# Mutating an antibody Fv against a MarR family regulator

The target is a MarR family transcriptional regulator from Gemmatimonadota: MDQIRLREQRFDERAYLFVLSALEHSQTKLTERRHITGPELAHACRDLALQRFGVMAKVVLDHWGIRSTLDIGDIVFTLVDLGLLISQPQDSRDDFYGVFDFADAFDREYPWSTTHV

The starting Fv is: VH: EVQLVQSGAEVKKPGASVKVSCKASGYTFTDYVMHWVRQAPGQGLEWIGGIVPLFGITKYRQKFQGRVTMTADTSTSTVYMELSSLRSEDTAVYYCARETTVKTGGKYDFLLDVWGQGTLVTVSS VL: DVQVTQSPSSLSASVGDRVTITCRSSQSLISKSGNNDLSWYLHKPGKAPQLLIYEASTRFSGVPDRFSGSGSGTDFTLTISSLQPEDFATYYCMQYRYSPLTFGQGTKVEIK

The predicted pose of the binder on its target:
């Protein structure tokens, strides 16, 4: 965690653990382990957040600093830079741009605007 | 068996605060969102808010914002709801309810599948 | 806020009767995934509410098959095909498509 904080400070440390969990979650759905693309990992994050946090999924991700699929990409590439994940030569942060809109992906709006205080 | 057991009835004066507890058992407490719902005499059910116990993240219905505080104690598997500046309109039975998420055919639904027995809070002068 | 309105507000019925309760939403409850984000609860005085139906028509585990739900979009129905003594209660629909979560005002089913 200290190495992560030296590189990136926008995200709660649990955001990194969540993305790693989503990667593992995506692998359990495959017949064989393989490289997971940026879009596939972004969708795995959506699925895991809905399973784990239900109607509060968007609020939890927002609390962690994750507000877009590009934020997921920034987390992934911080982990790659630290040697905690392996990327392919064709992988890019831009693979995570616009994979889905968070408001659309979570299907509902909760009145979450002021509870973080 | 999954259970939610709430604290006992309370009688309060206007302007006071009340703190209701909800103790969970029979499941992994930090894996589920907890909600609070109330029913005033002669009225329907009204959602108050919810909490993610693992992180203490809360969301409140706007009409309760500023008067309600929800907390969780993961060591005792207990959620608390505190309502301040009580008025006679706050007289109600208060319920905690666990949220479960179900995936069917790529669709997600959430359910309030287990409820506490309710706590009567009476606000009288 | 999305309003959900139940009809009737109360009814009297006898054991064995077919009972129909409607719920109308001020906005469509169809998610982008195509599911209807409406559930039905049963509530008896002095007891905790009980989940009956979710996704408009899916019975929750352990709910007797005399309970059925139908409808889509803005108009939903709970049907009890043959009312039993334990079914005298207040029934609530709840929408979970939009914030805040909102319940209907309730339908009280009483013994005739």
């Amino acid at each position: 965690m200290d190495q992560i904080r030296l590189r990136e400070q926008r995200f709660d440390e649990r955001a990194y653990l969540f993305v790693l969990s989503a990667l593992e979650h995506s692998q359990t759905k495959l017949t064989e382990r393989r490289h997971i693309t940026g879009p596939e990992l972004a969708h795995a994050c959506r699925d895991l957040a809905l399973q784990r946090f239900g109607v509060m999924a968007k609020v939890v991700l927002d609390h962690w600093g994750i507000r877009s699929t590009l934020d997921i990409g920034d987390i992934v590439f911080t982990l790659v830079d630290l040697g905690l994940l392996i990327s392919q030569p064709q992988d890019s942060r831009d693979d995570f741009y616009g994979v889905f809109d968070f408001a659309d992906a979570f299907d509902r709006e909760y009145p979450w605007s002021t509870t973080h205080v | 068996e999954v259970q939610l057991v709430q604290s006992g009835a309370e009688v309060k004066k206007p302007g006071a605060s009340v703190k209701v507890s909800c103790k969970a058992s029979g499941y992994t407490f930090t894996d589920y969102v907890m909600h609070w719902v109330r029913q005033a005499p002669g009225q329907g059910l009204e959602w108050i808010g919810g909490i993610v116990p693992l992180f203490g993240i809360t969301k409140y219905r706007q009409k309760f914002q500023g008067r309600v505080t929800m907390t969780a104690d993961t060591s005792t598997s207990t959620v608390y709801m505190e309502l301040s500046s009580l008025r006679s309109e706050d007289t109600a039975v208060y319920y905690c309810a666990r949220e479960t998420t179900v995936k069917t055919g790529g669709k997600y639904d959430f359910l309030l599948d287990v409820w506490g027995q309710g706590t009567l809070v009476t606000v009288s002068s | 806020d999305v309003q959900v309105t139940q009809s009737p507000s109360s009814l009297s019925a006898s054991v064995g009767d077919r009972v129909t309760i409607t719920c109308r939403s001020s906005q469509s409850l169809i998610s982008k995934s195509g599911n209807n984000d409406l559930s039905w609860y049963l509530h008896k005085p002095g007891k905790a509410p009980q989940l009956l139906i979710y996704e408009a028509s899916t019975r929750f585990s352990g709910v007797p098959d005399r309970f059925s739900g139908s409808g889509s979009g803005t108009d939903f129905t709970l049907t009890i095909s043959s009312l039993q003594p334990e079914d005298f209660a207040t029934y609530y629909c709840m929408q979970y498509r939009y914030s805040p979560l909102t319940f209907g005002q309730g339908t009280k089913v009483e013994i005739k």

HC and LC are the binder's heavy and light chains, numbered sequentially rather than by an antibody scheme. Every structure and binding effect here comes from a computational model, and none is measured.

The site combines a helical surface with a loop near the target's C-terminus. On the helical side, HC V33, V52, F55 and I57 cover a largely hydrophobic patch formed by target F53, M56, V60, H63 and W64, while HC Y108 lies against target D47, L50 and Q51. LC K32 and D37 form salt bridges with target D104 and R108, respectively, and CDR-L3 meets the loop at target D107, Y110 and P111.

Each mutant is built on and compared with the working design, meaning the best one so far.

## HC L54I + HC F110T + LC L101G

Per the model, binding moves neither up nor down appreciably, so the start remains the working design. HC F110 rests on target V55 and R108, whereas the threonine meets target P111 and W112 in a shifted pose. LC G101 gives up the leucine's packing on target Y110, and HC I54 loses a marginal touch on target R14. New contacts from HC L112 and LC M94 to target W112 may compensate for the trimmed side chains.

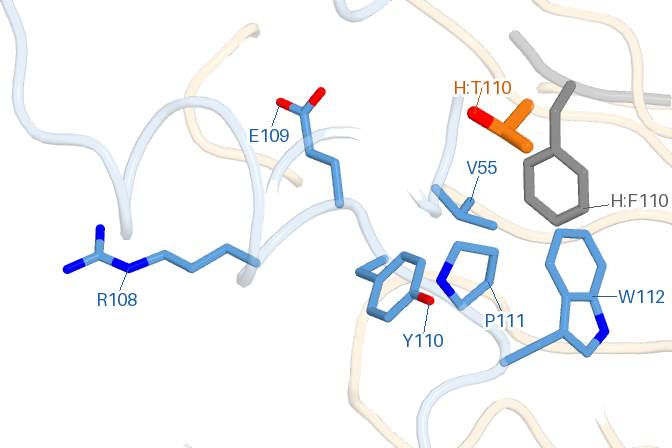
HC F110T near target V55, R108, P111 and W112, with the old side chain gray, the new one orange and target residues blue. Only one of the repeated predictions is pictured each time, with dashes for its possible hydrogen bonds; some don't hold up in repeat predictions, and the text doesn't count them.

## HC Y108W

With HC Y108W, the predicted association seems to hold, and the mutation is not kept. Tryptophan at this CDR-H3 position loses the tyrosine's hydrogen bond to target D47 but lies against target D47, L50 and Q51. HC T101 also gains a hydrogen bond to the target Q51 backbone. There is apparently room for a larger ring.

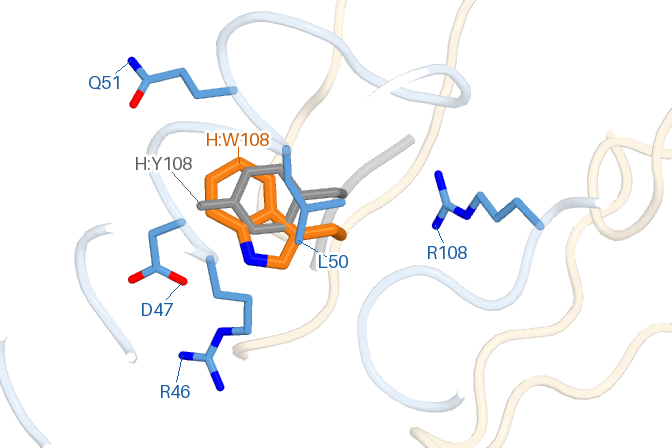
HC Y108W beside target D47, L50 and Q51.

## HC D31V + HC I57M + LC Y98D

According to the prediction, this mutant binds worse than the working design, and it is dropped. Beforehand, HC I57 sits on target V60 and H63, HC D31 grazes target R52, and LC Y98 has no consistent partner. The mutant cannot be placed reliably, so its contacts are unknown. Disturbed packing at HC 57 is plausible, but any of the three mutations could contribute.

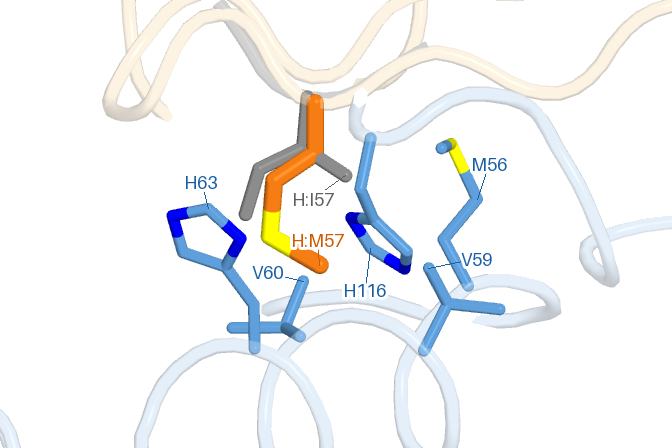
HC I57M laid onto the working design's pose, near target V59, V60 and H63.

## HC K59N + HC Y108Q + LC S99R

Predicted affinity is compromised here, and the working design stays. All three original residues touch the target: HC K59 at W112, HC Y108 at D47, L50 and Q51, and LC S99 at Y110 and P111. Losing an aromatic face or crowding the loop with arginine could each hurt, though there is no trustworthy pose to check.

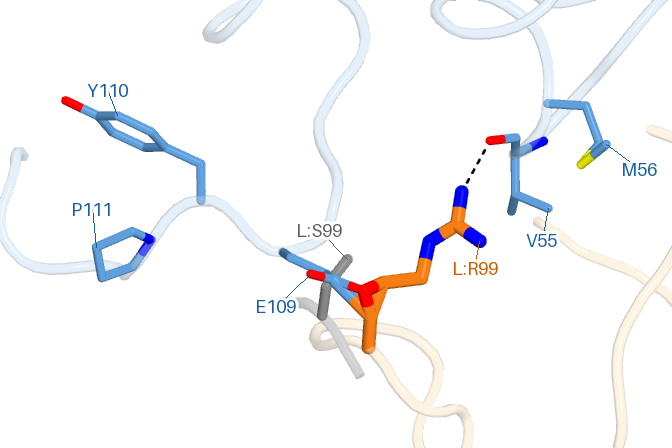
LC S99R with target E109, Y110 and P111.

## HC Y108K

This mutant's modelled affinity probably sinks below the working design's, so tyrosine stays. Lysine might look like a partner for target D47, yet the model finds no convincing arrangement for the complex. Since tryptophan is tolerated, the likely need is a broad ring over target L50 and Q51, which a flexible charged chain cannot supply.

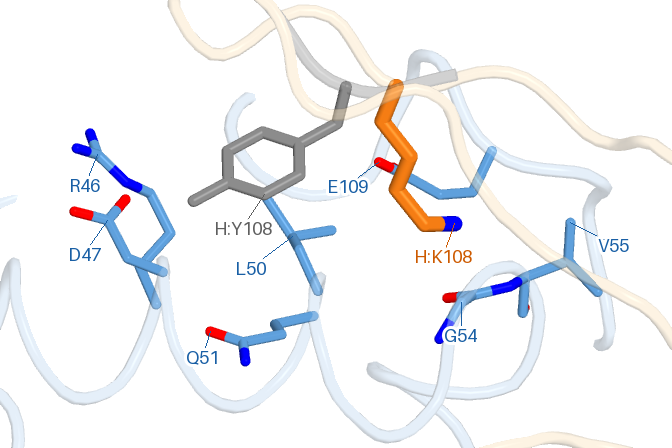
HC Y108K with target R46, D47, L50 and Q51.

## HC Y108F + LC K32I + LC D37L

Computationally, this mutant binds far more favorably, and it becomes the working design. HC F108 packs against target D47, L50 and Q51 without the hydroxyl, again suggesting that the ring matters more than the hydrogen bond.

Both CDR-L1 salt bridges disappear: LC I32 now leans on target D104, and LC L37 only brushes target R108. The pose shifts, and HC K59 reaches target V59. Salt bridges do not always repay the cost of stripping water from their charges, which may apply here, but no single mutation can be credited.

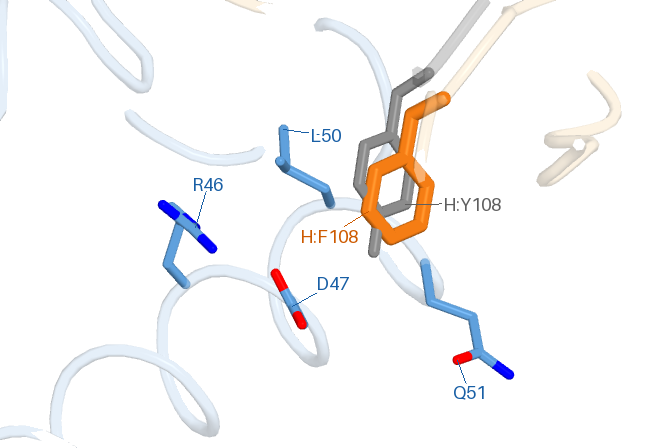
HC Y108F beside target R46, D47, L50 and Q51.

## LC Y96W

Per the model, binding moves downward after LC Y96W, and the mutation is discarded. The tyrosine's backbone hydrogen-bonds to target R108. With tryptophan, that bond goes to target W112, and the residue presses on target V55. The pose shifts, separating HC K59 from target V59 while adding other heavy-chain contacts. These exchanges do not clearly explain the decline, although the bulkier ring may force a poorer overall fit.

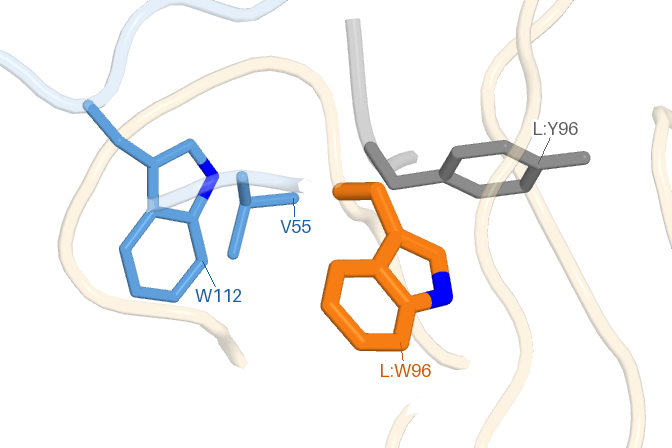
LC Y96W near target V55 and W112.

## LC S33F

With LC S33F, the predicted association seems to improve greatly, and the mutation is carried forward. Serine at this CDR-L1 position makes no lasting contact, whereas phenylalanine reaches target R46 and L50. HC F110 also settles on target L50, and HC T101 gains hydrogen bonds to the backbone of target L50 and Q51. The new ring probably completes an aromatic cluster with HC F108 and F110 around that leucine, steadying CDR-H3 against the helix.

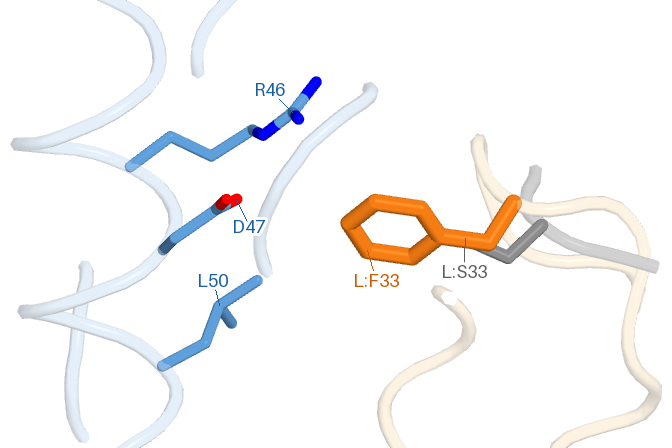
LC S33F beside target R46, D47 and L50.

## HC I51M

According to the prediction, HC I51M binds much like the working design, and it is not adopted. Both isoleucine and methionine only skim target M56, so this hydrophobic swap in CDR-H2 changes little at the interface.

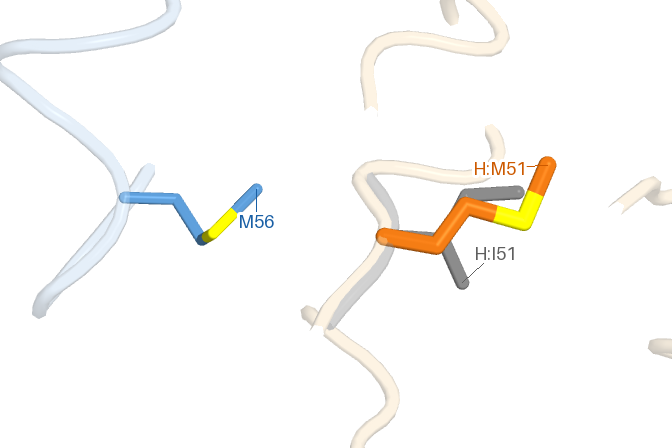
HC I51M near target M56.

## HC V33L + HC I57D + HC T101R

Expected affinity is severely compromised, and the mutant is set aside. In the working design, HC V33 covers target F53 and M56, HC I57 covers target V59, V60 and H63, and HC T101 bonds to the backbone of target L50 and Q51. No dependable pose emerges for the mutant. Aspartate would put charge on a greasy patch, arginine could break the backbone bonds, and leucine might crowd its neighbors, but these effects cannot be separated.

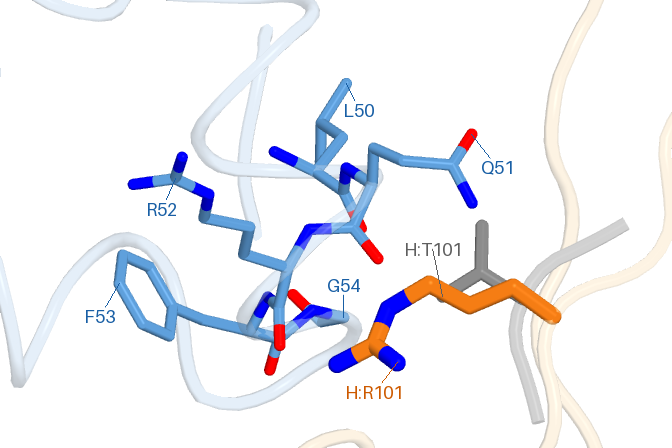
HC T101R laid onto the working design's pose, near target L50, Q51 and R52.

## HC D31L

This mutant's computed affinity probably stays level, leaving the working design unchanged. Aspartate and leucine alike make only glancing contact with target R52. At this edge of CDR-H1, extra hydrophobic surface seems to have little to bury against.

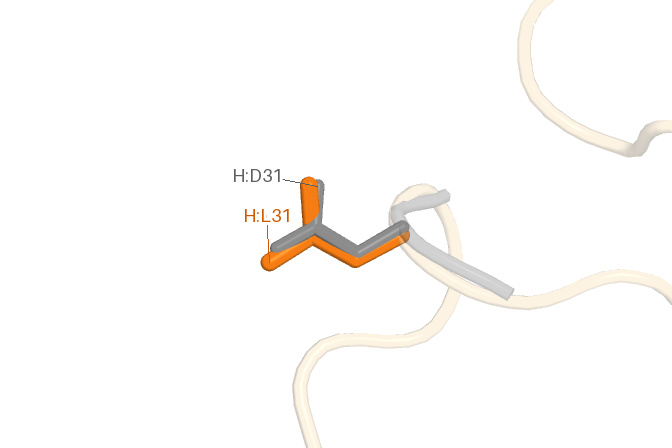
HC D31L, with no target residue close enough to be drawn.

## LC Y98H

Computationally, LC Y98H binds more favorably than the working design and replaces it. By this stage LC Y98 lies against target R108 and Y110, and histidine retains only the latter contact. LC R97 loses a backbone hydrogen bond to target R108, but LC D1 gains backbone bonds to target Y110 and W112, and LC S99 picks up target E109. The smaller ring may let the target's loop settle more closely along the light chain.

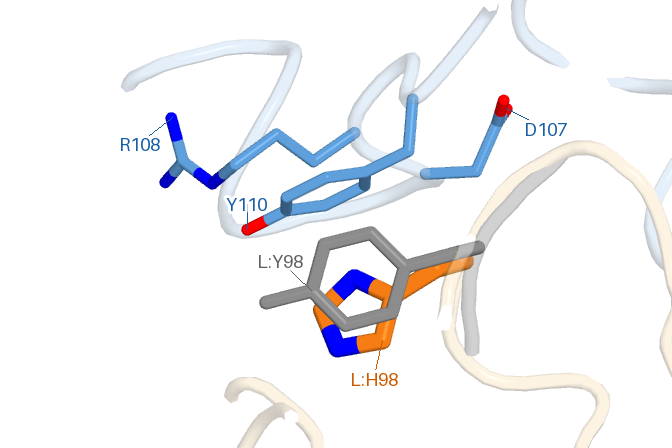
LC Y98H near target D107, R108 and Y110.

## HC V33D

Per the model, binding moves sharply downward after HC V33D, so valine stays. Aspartate still touches target M56 but loses target F53. HC T101 also loses its bonds to the backbone of target L50 and Q51, and HC F110 comes off target L50. A carboxylate is costly to bury in a hydrophobic patch, and the disturbance appears to spread into CDR-H3.

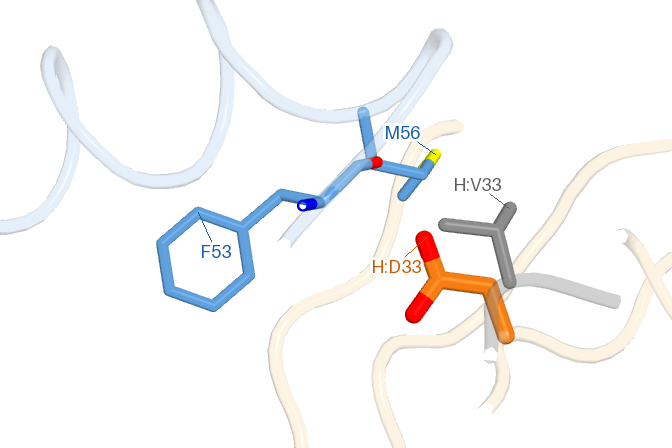
HC V33D beside target F53 and M56.

## HC H35W + HC F55N + LC Y96D

With these mutations, the predicted association seems to deteriorate badly, and none is kept. Beforehand, HC F55 nestles against target R14, F53 and W64, while HC H35 and LC Y96 lightly touch target V55. The mutant's placement is too uncertain to interpret. Losing the phenylalanine ring is a reasonable suspect, as is new bulk or charge near target V55.

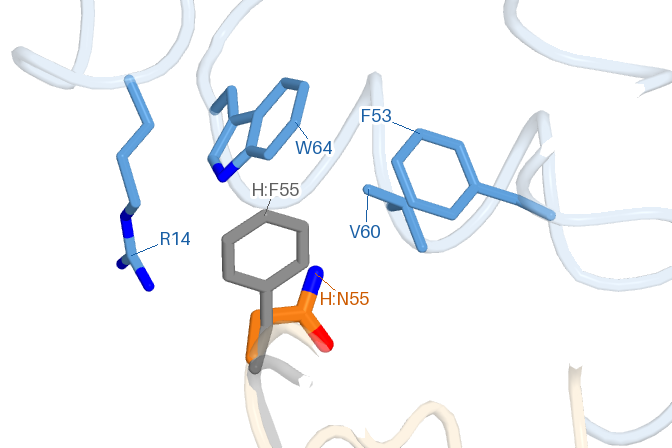
HC F55N with target R14, F53, V60 and W64.

## HC Y108F + LC K32I + LC S33F + LC D37L + LC Y98H

This combination is the best of the series. It is predicted to bind far better than the start, with a confidently modelled interface.

Its sequence is: VH: EVQLVQSGAEVKKPGASVKVSCKASGYTFTDYVMHWVRQAPGQGLEWIGGIVPLFGITKYRQKFQGRVTMTADTSTSTVYMELSSLRSEDTAVYYCARETTVKTGGKFDFLLDVWGQGTLVTVSS VL: DVQVTQSPSSLSASVGDRVTITCRSSQSLISIFGNNLLSWYLHKPGKAPQLLIYEASTRFSGVPDRFSGSGSGTDFTLTISSLQPEDFATYYCMQYRHSPLTFGQGTKVEIK

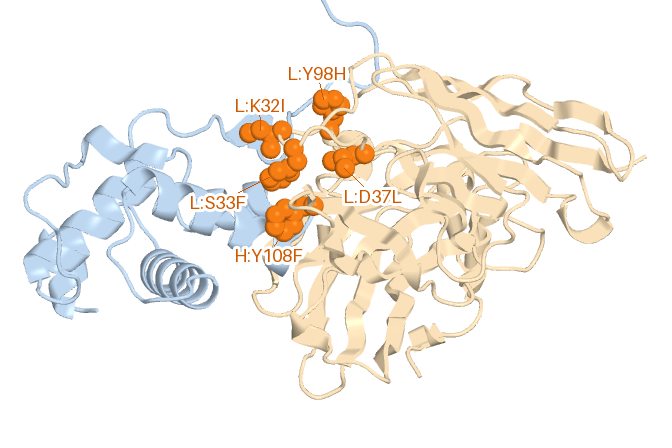
The whole final complex, with the target pale blue, the binder pale orange and side chains that differ from the start as orange spheres.

## What this target wants from a binder

The predictions favor nonpolar coverage of the helical surface. HC V33, V52, F55 and I57 supply it around target F53, M56, V60 and W64, while phenylalanines at HC 108, HC 110 and LC 33 surround target L50. Polar side chains fit where they reach the target's backbone: HC E99 at target V55, HC T101 at target L50 and Q51, and LC R97 at target A103, D104 and F106.

Along the target's loop, the model prefers histidine to tyrosine at LC 98, with LC D1 and the small LC S99 pairing backbone to backbone with the target. HC K59 adds salt bridges to target D107 and E109. Aliphatic residues at LC 32 and 37 are favored, though only tested together with HC Y108F.

The predictions argue against aspartate at HC 33, lysine at HC 108 and tryptophan at LC 96. Polar replacements at HC 55 and 57, and arginine at HC 101 or LC 99, also look risky, but that evidence comes only from combined mutations.